# Shaping a nanobody against a small bacterial protein

The target is a bacterial cytoplasmic protein, or possibly one domain of it.

Target sequence: MINHFEEAHRFSRFNRKSLESDSTCGCFYCIEIYHPEKIDDWADEDENTAICPYCGIDSVIGESSGYPITKEFLKSMHEVWF

Starting nanobody: QVQLVESGGGLVQAGDSLRLSCAASGLTFSSYLMGWFRQAPGREREFVASIRPSGDKTYGTDSVKGRFAISRDNAKNTMYLQMNSLKPEDTAVYYCAAATRLYGHLRFVYWGQGTQVTVSS

A model of the two together, with the target as the first chain:
């Protein structure tokens, strides 16, 4: 059985470029949904991975991932990964 | 062996201020992102605020922004939460937590026992 919540995780790393073209993103740790322009901090030495501006966790995915950016989907990801 | 111990909770009136402390031992405090969470009766535990290891950047939800300020003193292995303009809605058990990287993400893995904050109207 394919678990979309597990597969969506790969879109939370090295996502700066894809987030720059998105209008919606969300954090699957704290479940906040917002415009990527709110992101003001980036993880790793290359600064390519988004850090959630509300909780400080590198668990942000954007609409360009192809997954729904909804509270229900983000909560399900939270249960799998946290 | 890691211990996080919260203190400073109590009963206060709406509009009052309160300062919580979290004393840490058994870890290299300055290498951890630290956070505050709260849980009201019958509700899920919710994130309140966090602070980077060096203390140079803080994070917090919009609901507490401008009223609560997180800080840390790495020389004393202590984190603080200054809570101003308290509202009855802020009534909860407040927990401190420390995050480390596991399975590719920062995770809050060490937790305190909590301190009760009660705000009466």
């Amino acid at each position: 059985m394919i678990n979309h919540f597990e597969e969506a995780h790969r879109f939370s790393r090295f996502n700066r470029k894809s987030l720059e073209s998105d209008s919606t993103c969300g954090c699957f740790y704290c479940i906040e949904i917002y415009h990527p322009e709110k992101i003001d901090d980036w993880a790793d030495e290359d600064e390519n991975t988004a850090i959630c501006p509300y909780c400080g966790i590198d668990s942000v995915i954007g609409e360009s991932s192809g997954y729904p950016i909804t509270k229900e989907f983000l909560k399900s990801m939270h249960e799998v990964w946290f | 062996q890691v211990q996080l111990v919260e203190s400073g909770g109590g009963l206060v009136q709406a509009g009052d201020s309160l300062r919580l402390s979290c004393a840490a031992s058994g870890l290299t405090f300055s290498s951890y992102l630290m956070g505050w969470f709260r849980q009201a009766p019958g509700r899920e535990r919710e994130f309140v605020a966090s602070i980077r290891p060096s203390g140079d950047k803080t994070y917090g939800t919009d609901s507490v922004k401008g009223r609560f300020a997180i800080s840390r003193d790495n020389a004393k292995n202590t984190m603080y939460l200054q809570m101003n303009s308290l509202k009855p809605e802020d009534t909860a058990v407040y927990y401190c937590a420390a995050a480390t990287r596991l399975y590719g993400h920062l995770r809050f893995v060490y937790w305190g026992q909590g301190t009760q904050v009660t705000v009466s109207s």

The site spans a loop stretch from the target's Cys52 to Asp58, its C-terminal end, and residues including Arg13, Tyr29 and Asp41. Numbering is sequential along each chain, not by an antibody scheme. All structures and outcomes here are predicted, and none is measured.

Each trial alters the incumbent, the best design so far. The starting nanobody has no reliably modelled binding position.

## Trial 1

Is the Tyr59Phe + Arg101Gln + Leu106Phe variant predicted to bind less well than the incumbent?

Result: Yes, less well. CDR2 loses a hydroxyl, while CDR3 loses a charge and gains a ring. Neither design docks convincingly, so contacts cannot explain the drop.

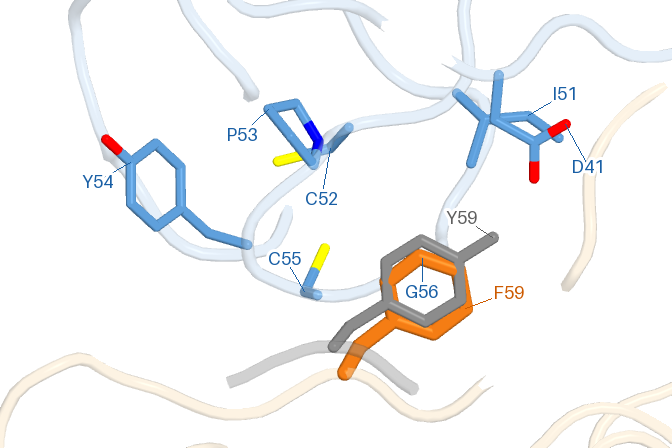
Tyr59Phe near the target's Tyr54, Cys55 and Gly56, with the old side chain gray, the new one orange and target residues blue. Only one of the repeated predictions is pictured each time, with dashes for its possible hydrogen bonds; the description keeps to bonds found in a majority of the models.

## Trial 2

Does Ser50Leu + Arg52Asp + His105Ile weaken the predicted interaction?

Result: Yes, it weakens it. Two polar positions turn hydrophobic and a CDR2 charge reverses, but placement remains too uncertain to assign a cause.

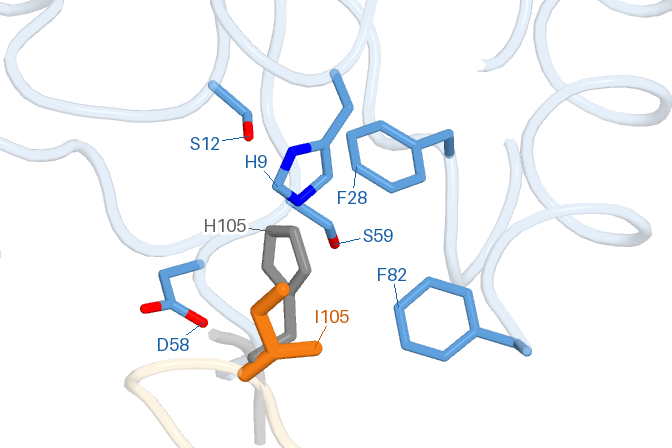
His105Ile near the target's His9, Asp58 and Phe82.

## Trial 3

Is the effect of Arg52Phe on predicted affinity positive, negative, or null?

Result: Negative. This CDR2 position has now fared worse in both variants lacking arginine. Its charge may matter, though no dependable contacts show this.

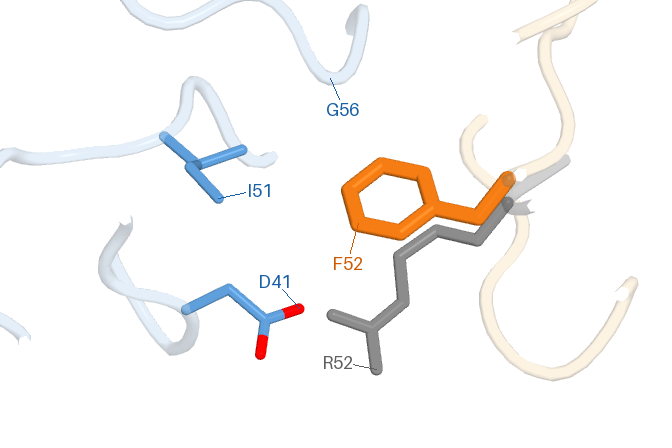
Arg52Phe near the target's Asp41, Ile51 and Gly56.

## Trial 4

Does Leu33Phe + Ala99Pro + Val109Met leave predicted binding unchanged?

Result: No, binding goes up, and a defined complex emerges. Phe33 in CDR1 rests against the target's Gly56 and Ile57. In CDR3, Pro99 meets the target's Tyr29, and Met109 reaches both Tyr29 and Phe82. These nonpolar side chains plausibly fill out a hydrophobic interface, though this trial cannot divide the credit. All three carry forward.

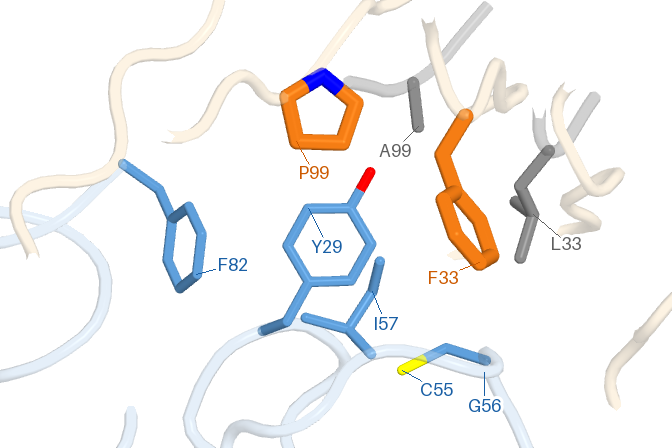
Leu33Phe and Ala99Pro beside the target's Tyr29, Gly56 and Ile57.

## Trial 5

Is the Tyr59Arg variant expected to bind less well than the incumbent?

Result: Yes, far less well. Tyr59 lies along the target's Tyr54, Cys55 and Gly56, and with arginine the docking becomes uncertain. A flat ring probably covers this uncharged loop better than a flexible, charged chain.

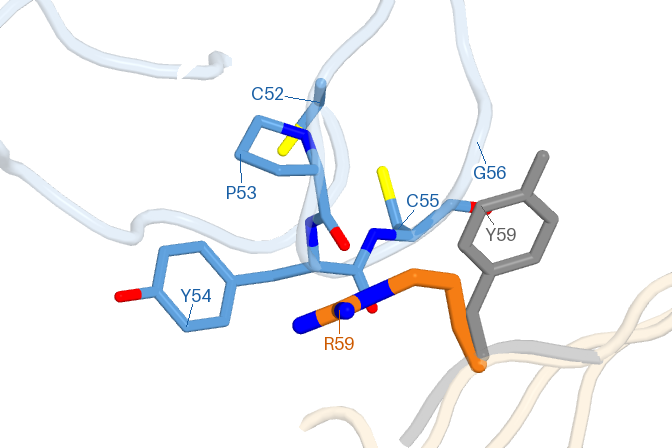
Tyr59Arg, laid onto the earlier pose, beside the target's Tyr54, Cys55 and Gly56.

## Trial 6

Does Phe33Tyr + Tyr59Glu + Arg107Asn weaken the modelled interaction?

Result: Yes, it weakens it, leaving no reliable placement. Arg107 in the incumbent's CDR3 forms a salt bridge with the target's Asp58, hydrogen-bonds to His9 and the Asp58 backbone, and touches Phe82. Asparagine lacks that charge and reach, but losing ring 59 or adding a hydroxyl at 33 could also contribute.

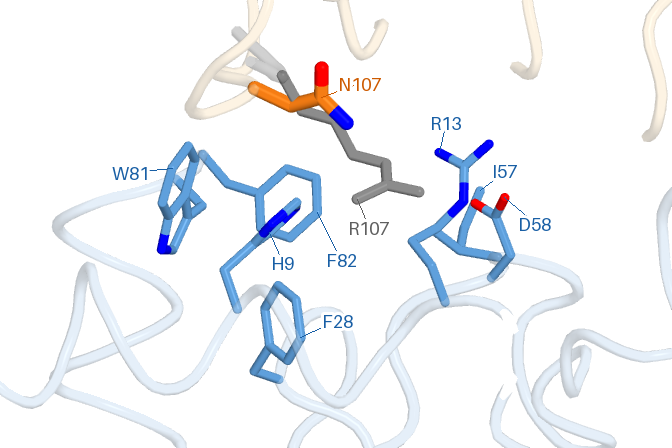
Arg107Asn, laid onto the earlier pose, near the target's His9, Asp58 and Phe82.

## Trial 7

Is the predicted effect of Phe33Val + Arg52Phe + Arg101His on affinity positive, negative, or null?

Result: Negative. The incumbent's Arg52 and Arg101 pair with the target's Asp41 and Asp58, respectively. Removing these salt bridges and shrinking residue 33 probably outweighs any relief from Arg101's proximity to the target's Arg13. The variant finds no dependable position.

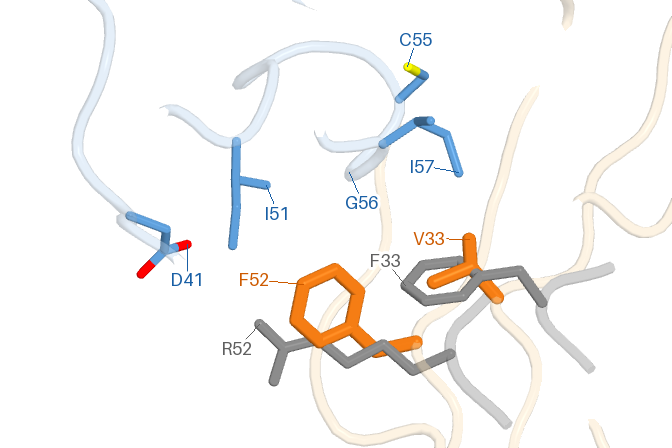
Phe33Val and Arg52Phe near the target's Asp41, Gly56 and Ile57.

## Trial 8

Does Phe108Trp leave computed binding unchanged?

Result: No, binding goes down sharply and the docking turns unreliable. Phe108 only grazes the target's Trp81, so its contacts do not explain this. The larger ring might disturb the shape of CDR3.

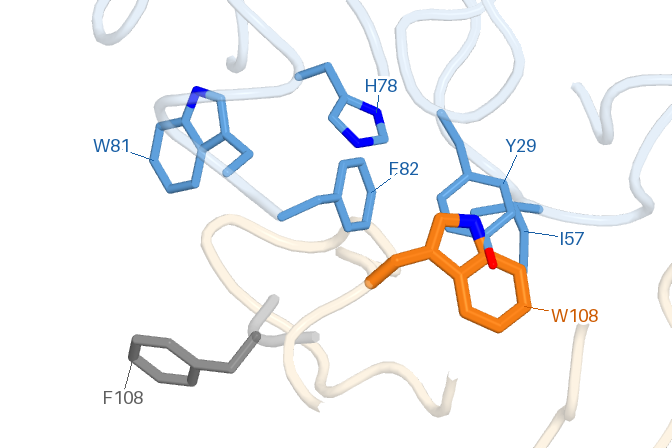
Phe108Trp, laid onto the earlier pose, near the target's Tyr29, Trp81 and Phe82.

## Trial 9

Is the Tyr59Asp + Leu106Ile + Phe108Glu variant predicted to bind less well than the incumbent?

Result: Yes, less well, with no settled complex. Acids replace two rings, and Leu106, which leans on the target's Trp81, changes shape. The causes are entangled, but the loss is consistent with position 59 disfavoring either charge.

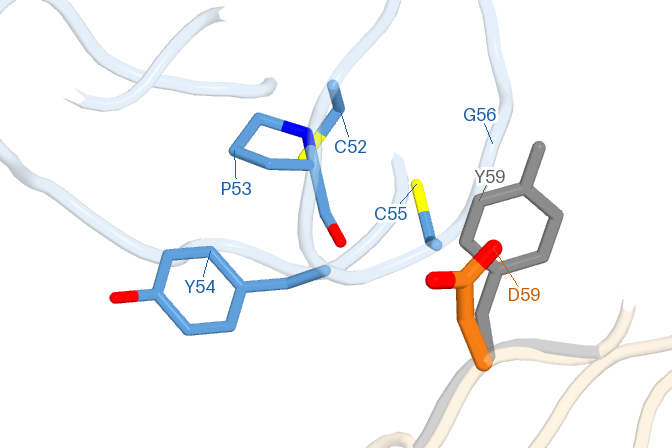
Tyr59Asp, laid onto the earlier pose, beside the target's Tyr54, Cys55 and Gly56.

## Trial 10

Does Leu106Lys weaken the predicted interaction?

Result: No, the interaction tightens greatly. Lysine keeps leucine's contact with the target's Trp81 and also reaches Val80. Its long carbon chain can presumably lie against these residues while its charged tip stays hydrated.

Elsewhere, the binder's Gly60 gains a backbone hydrogen bond with the target's Tyr54. Arg101 no longer sits near the target's like-charged Arg13, and His105 loses a backbone hydrogen bond to His9. Part of the gain may therefore reflect a resettled interface. Lys106 carries forward.

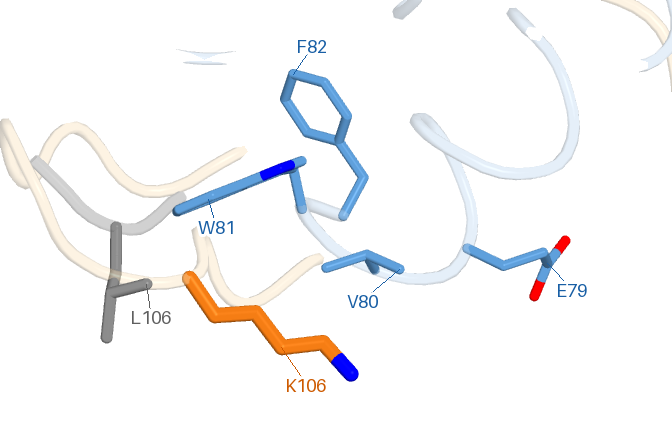
Leu106Lys beside the target's Val80 and Trp81.

## Trial 11

Is the effect of Leu102Glu + Gly104Tyr + His105Gly on expected affinity positive, negative, or null?

Result: Positive. Leu102 has no lasting target contact, whereas Glu102 forms a salt bridge with the target's Arg13, despite lying near the negative Asp58. Positions 104 and 105 only brush the target before and after. The bridge is the likeliest contributor, although it is not isolated. All three CDR3 changes join the incumbent.

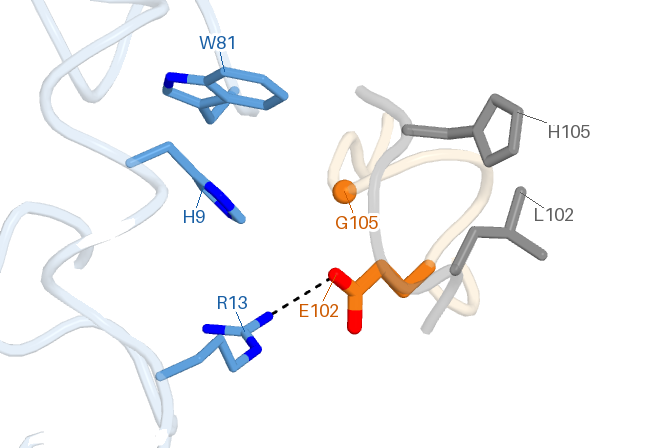
Leu102Glu and His105Gly near the target's His9, Arg13 and Trp81.

## Trial 12

Does Phe33Leu + Lys57Asn + Glu102Tyr leave predicted binding unchanged?

Result: No, binding goes down steeply. Leu33 keeps the target's Ile57 but loses Gly56. Asn57 in CDR2 gives up lysine's salt bridge to Asp41, and Tyr102 trades the Arg13 bridge for a hydrogen bond to His9. Added contact between Lys106 and the target's Val80 apparently cannot compensate.

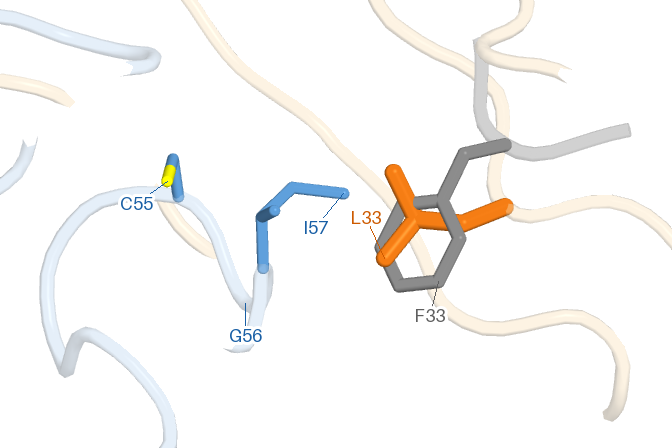
Phe33Leu beside the target's Cys55, Gly56 and Ile57.

## Trial 13

Is the Phe33Trp + Glu102Tyr + Lys106Arg variant expected to bind less well than the incumbent?

Result: Yes, much less well. Trp33 retains phenylalanine's partners, and Arg106, like lysine, touches the target's Trp81 and hydrogen-bonds to the Val80 backbone. Tyr102 exchanges the Arg13 salt bridge for a hydrogen bond to Asp58. That is the most visible loss, though the bulkier residues may also fit poorly.

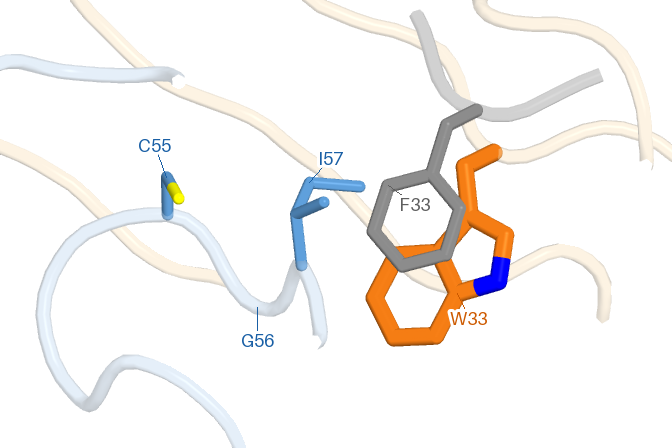
Phe33Trp beside the target's Cys55, Gly56 and Ile57.

## Trial 14

Does Lys57Ser + Pro99Asp + Arg107Gln weaken the computed interaction?

Result: Yes, it weakens it greatly, and the placement becomes doubtful. The side chains bridging to the target's Asp41 and Asp58 are both neutralized, and an acid replaces the proline against Tyr29. Any of these could be costly.

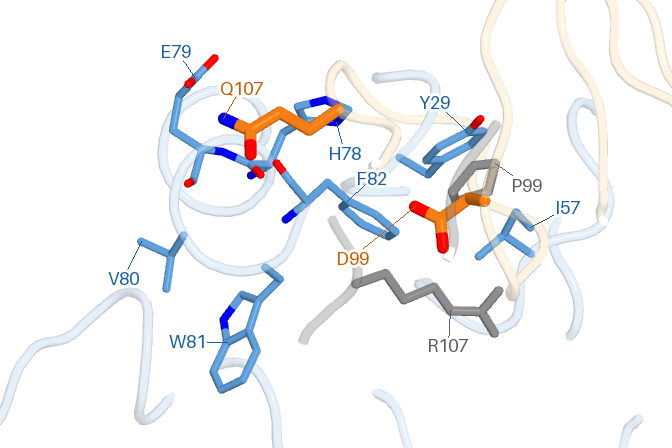
Arg107Gln and Pro99Asp, laid onto the earlier pose, near the target's Tyr29, Trp81 and Phe82.

## Trial 15

Is the predicted effect of Phe33Trp + Lys57Arg + Gly105Arg on affinity positive, negative, or null?

Result: Strongly negative. Trp33 keeps the same partners, Arg57 pairs with the target's Asp40 as well as Asp41, and Arg105 just skims Trp81. Yet the unchanged Glu102 loses its bridge to Arg13, suggesting that CDR3 shifts. Trp33, shared with trial 13, is another suspect.

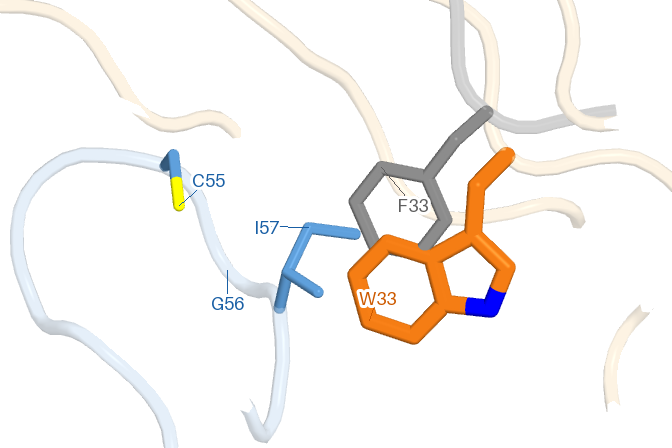
Phe33Trp near the target's Cys55, Gly56 and Ile57.

## Trial 16

Does Gly105His + Lys106Leu + Met109Val leave modelled binding unchanged?

Result: No, binding goes down sharply, with no trustworthy docking. All three positions revert to their starting residues. Leucine cannot make lysine's hydrogen bond to the target's Val80, and valine has less reach toward Tyr29 and Phe82, so several losses may combine.

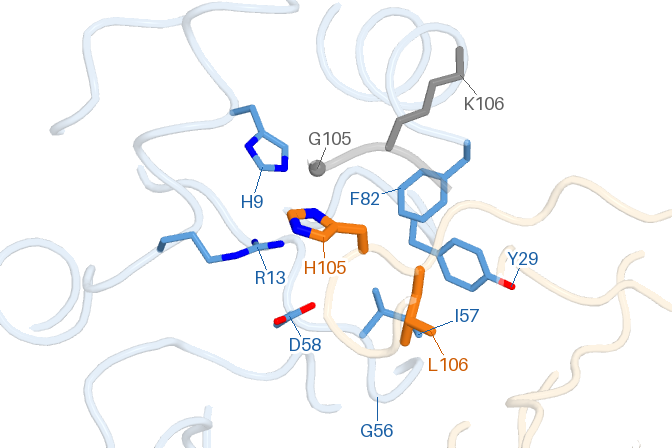
Lys106Leu and Gly105His, laid onto the earlier pose, near the target's His9, Asp58 and Phe82.

## Trial 17

Is the Arg107Leu variant predicted to bind less well than the incumbent?

Result: Yes, far less well. Leucine still touches the target's Phe82 but loses the Asp58 salt bridge and a backbone hydrogen bond with Trp81. The binder's Arg101 takes over Asp58, while Glu102 parts from Arg13. Arg107 thus seems to organize the loop, perhaps also offsetting repulsion between Glu102 and Asp58.

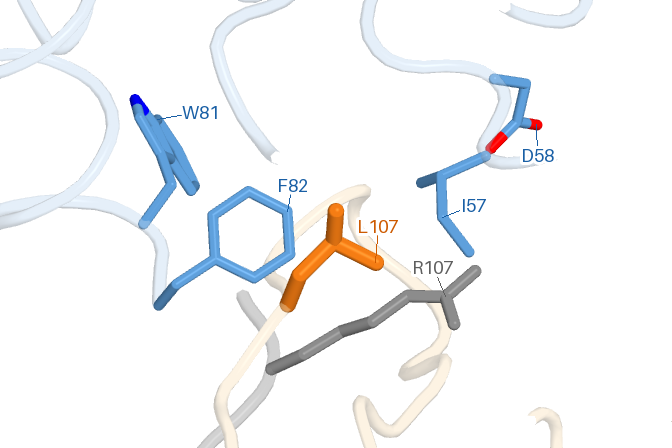
Arg107Leu beside the target's Asp58, Trp81 and Phe82.

## Trial 18

Does Met109Val weaken the predicted interaction?

Result: Yes, it weakens it greatly, and the complex loses its defined arrangement. Short, branched valine probably cannot span the target's Tyr29 and Phe82 as methionine does. This isolates Met109 as important and could account for much of trial 16.

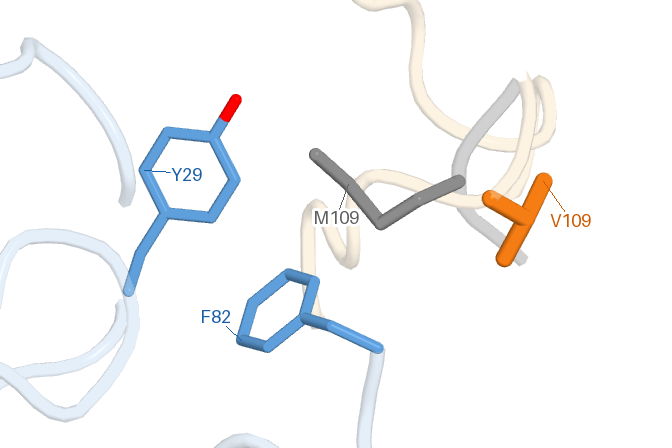
Met109Val, laid onto the earlier pose, near the target's Tyr29 and Phe82.

## Trial 19

Is the effect of Tyr104Gln on computed affinity positive, negative, or null?

Result: Essentially null. Both residues make only glancing contact with the target's Trp81, suggesting that the ring adds little. The incumbent keeps Tyr104.

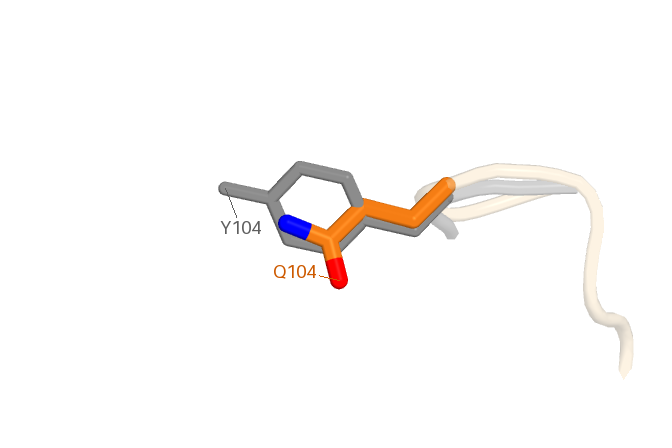
Tyr104Gln, with no target residue close enough to be drawn.

## What the predictions favor

The best design comes from trial 11 and carries Leu33Phe + Ala99Pro + Leu102Glu + Gly104Tyr + His105Gly + Leu106Lys + Val109Met. It is predicted to bind far better than the start, with a confidently modelled interface.

Final sequence: QVQLVESGGGLVQAGDSLRLSCAASGLTFSSYFMGWFRQAPGREREFVASIRPSGDKTYGTDSVKGRFAISRDNAKNTMYLQMNSLKPEDTAVYYCAAPTREYYGKRFMYWGQGTQVTVSS

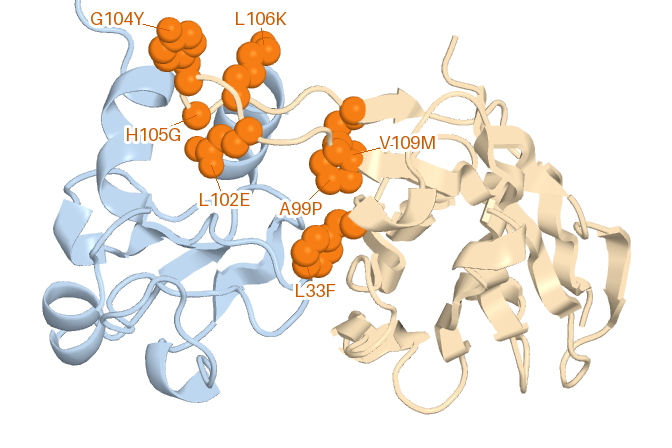
The final complex, with the target pale blue, the binder pale orange and side chains that differ from the start as orange spheres.

The predictions favor covering the target's Tyr54 to Ile57 loop with the binder's aromatic Phe33 and Tyr59, and meeting its Tyr29 with Pro99 and a long, nonpolar Met109. Framework residues Phe37 and Phe47 extend this patch, while Ser50 and Gly60 hydrogen-bond to the loop's backbone, though these four are not tested individually.

Around the patch, the models favor complementary charges: the binder's Arg52 and Lys57 for the target's Asp41, Arg107 for Asp58, Glu102 for Arg13, and the untested Glu44 for Lys75. Lys106 suits the target's Val80 and Trp81 by combining length with a hydrogen-bonding tip. Position 104 accepts glutamine as readily as tyrosine.

Single changes argue against arginine at 59, tryptophan at 108, valine at 109, and hydrophobic replacements for Arg52 or Arg107. Combined changes suggest, less firmly, avoiding other side chains at 33 and anything that breaks Glu102's salt bridge.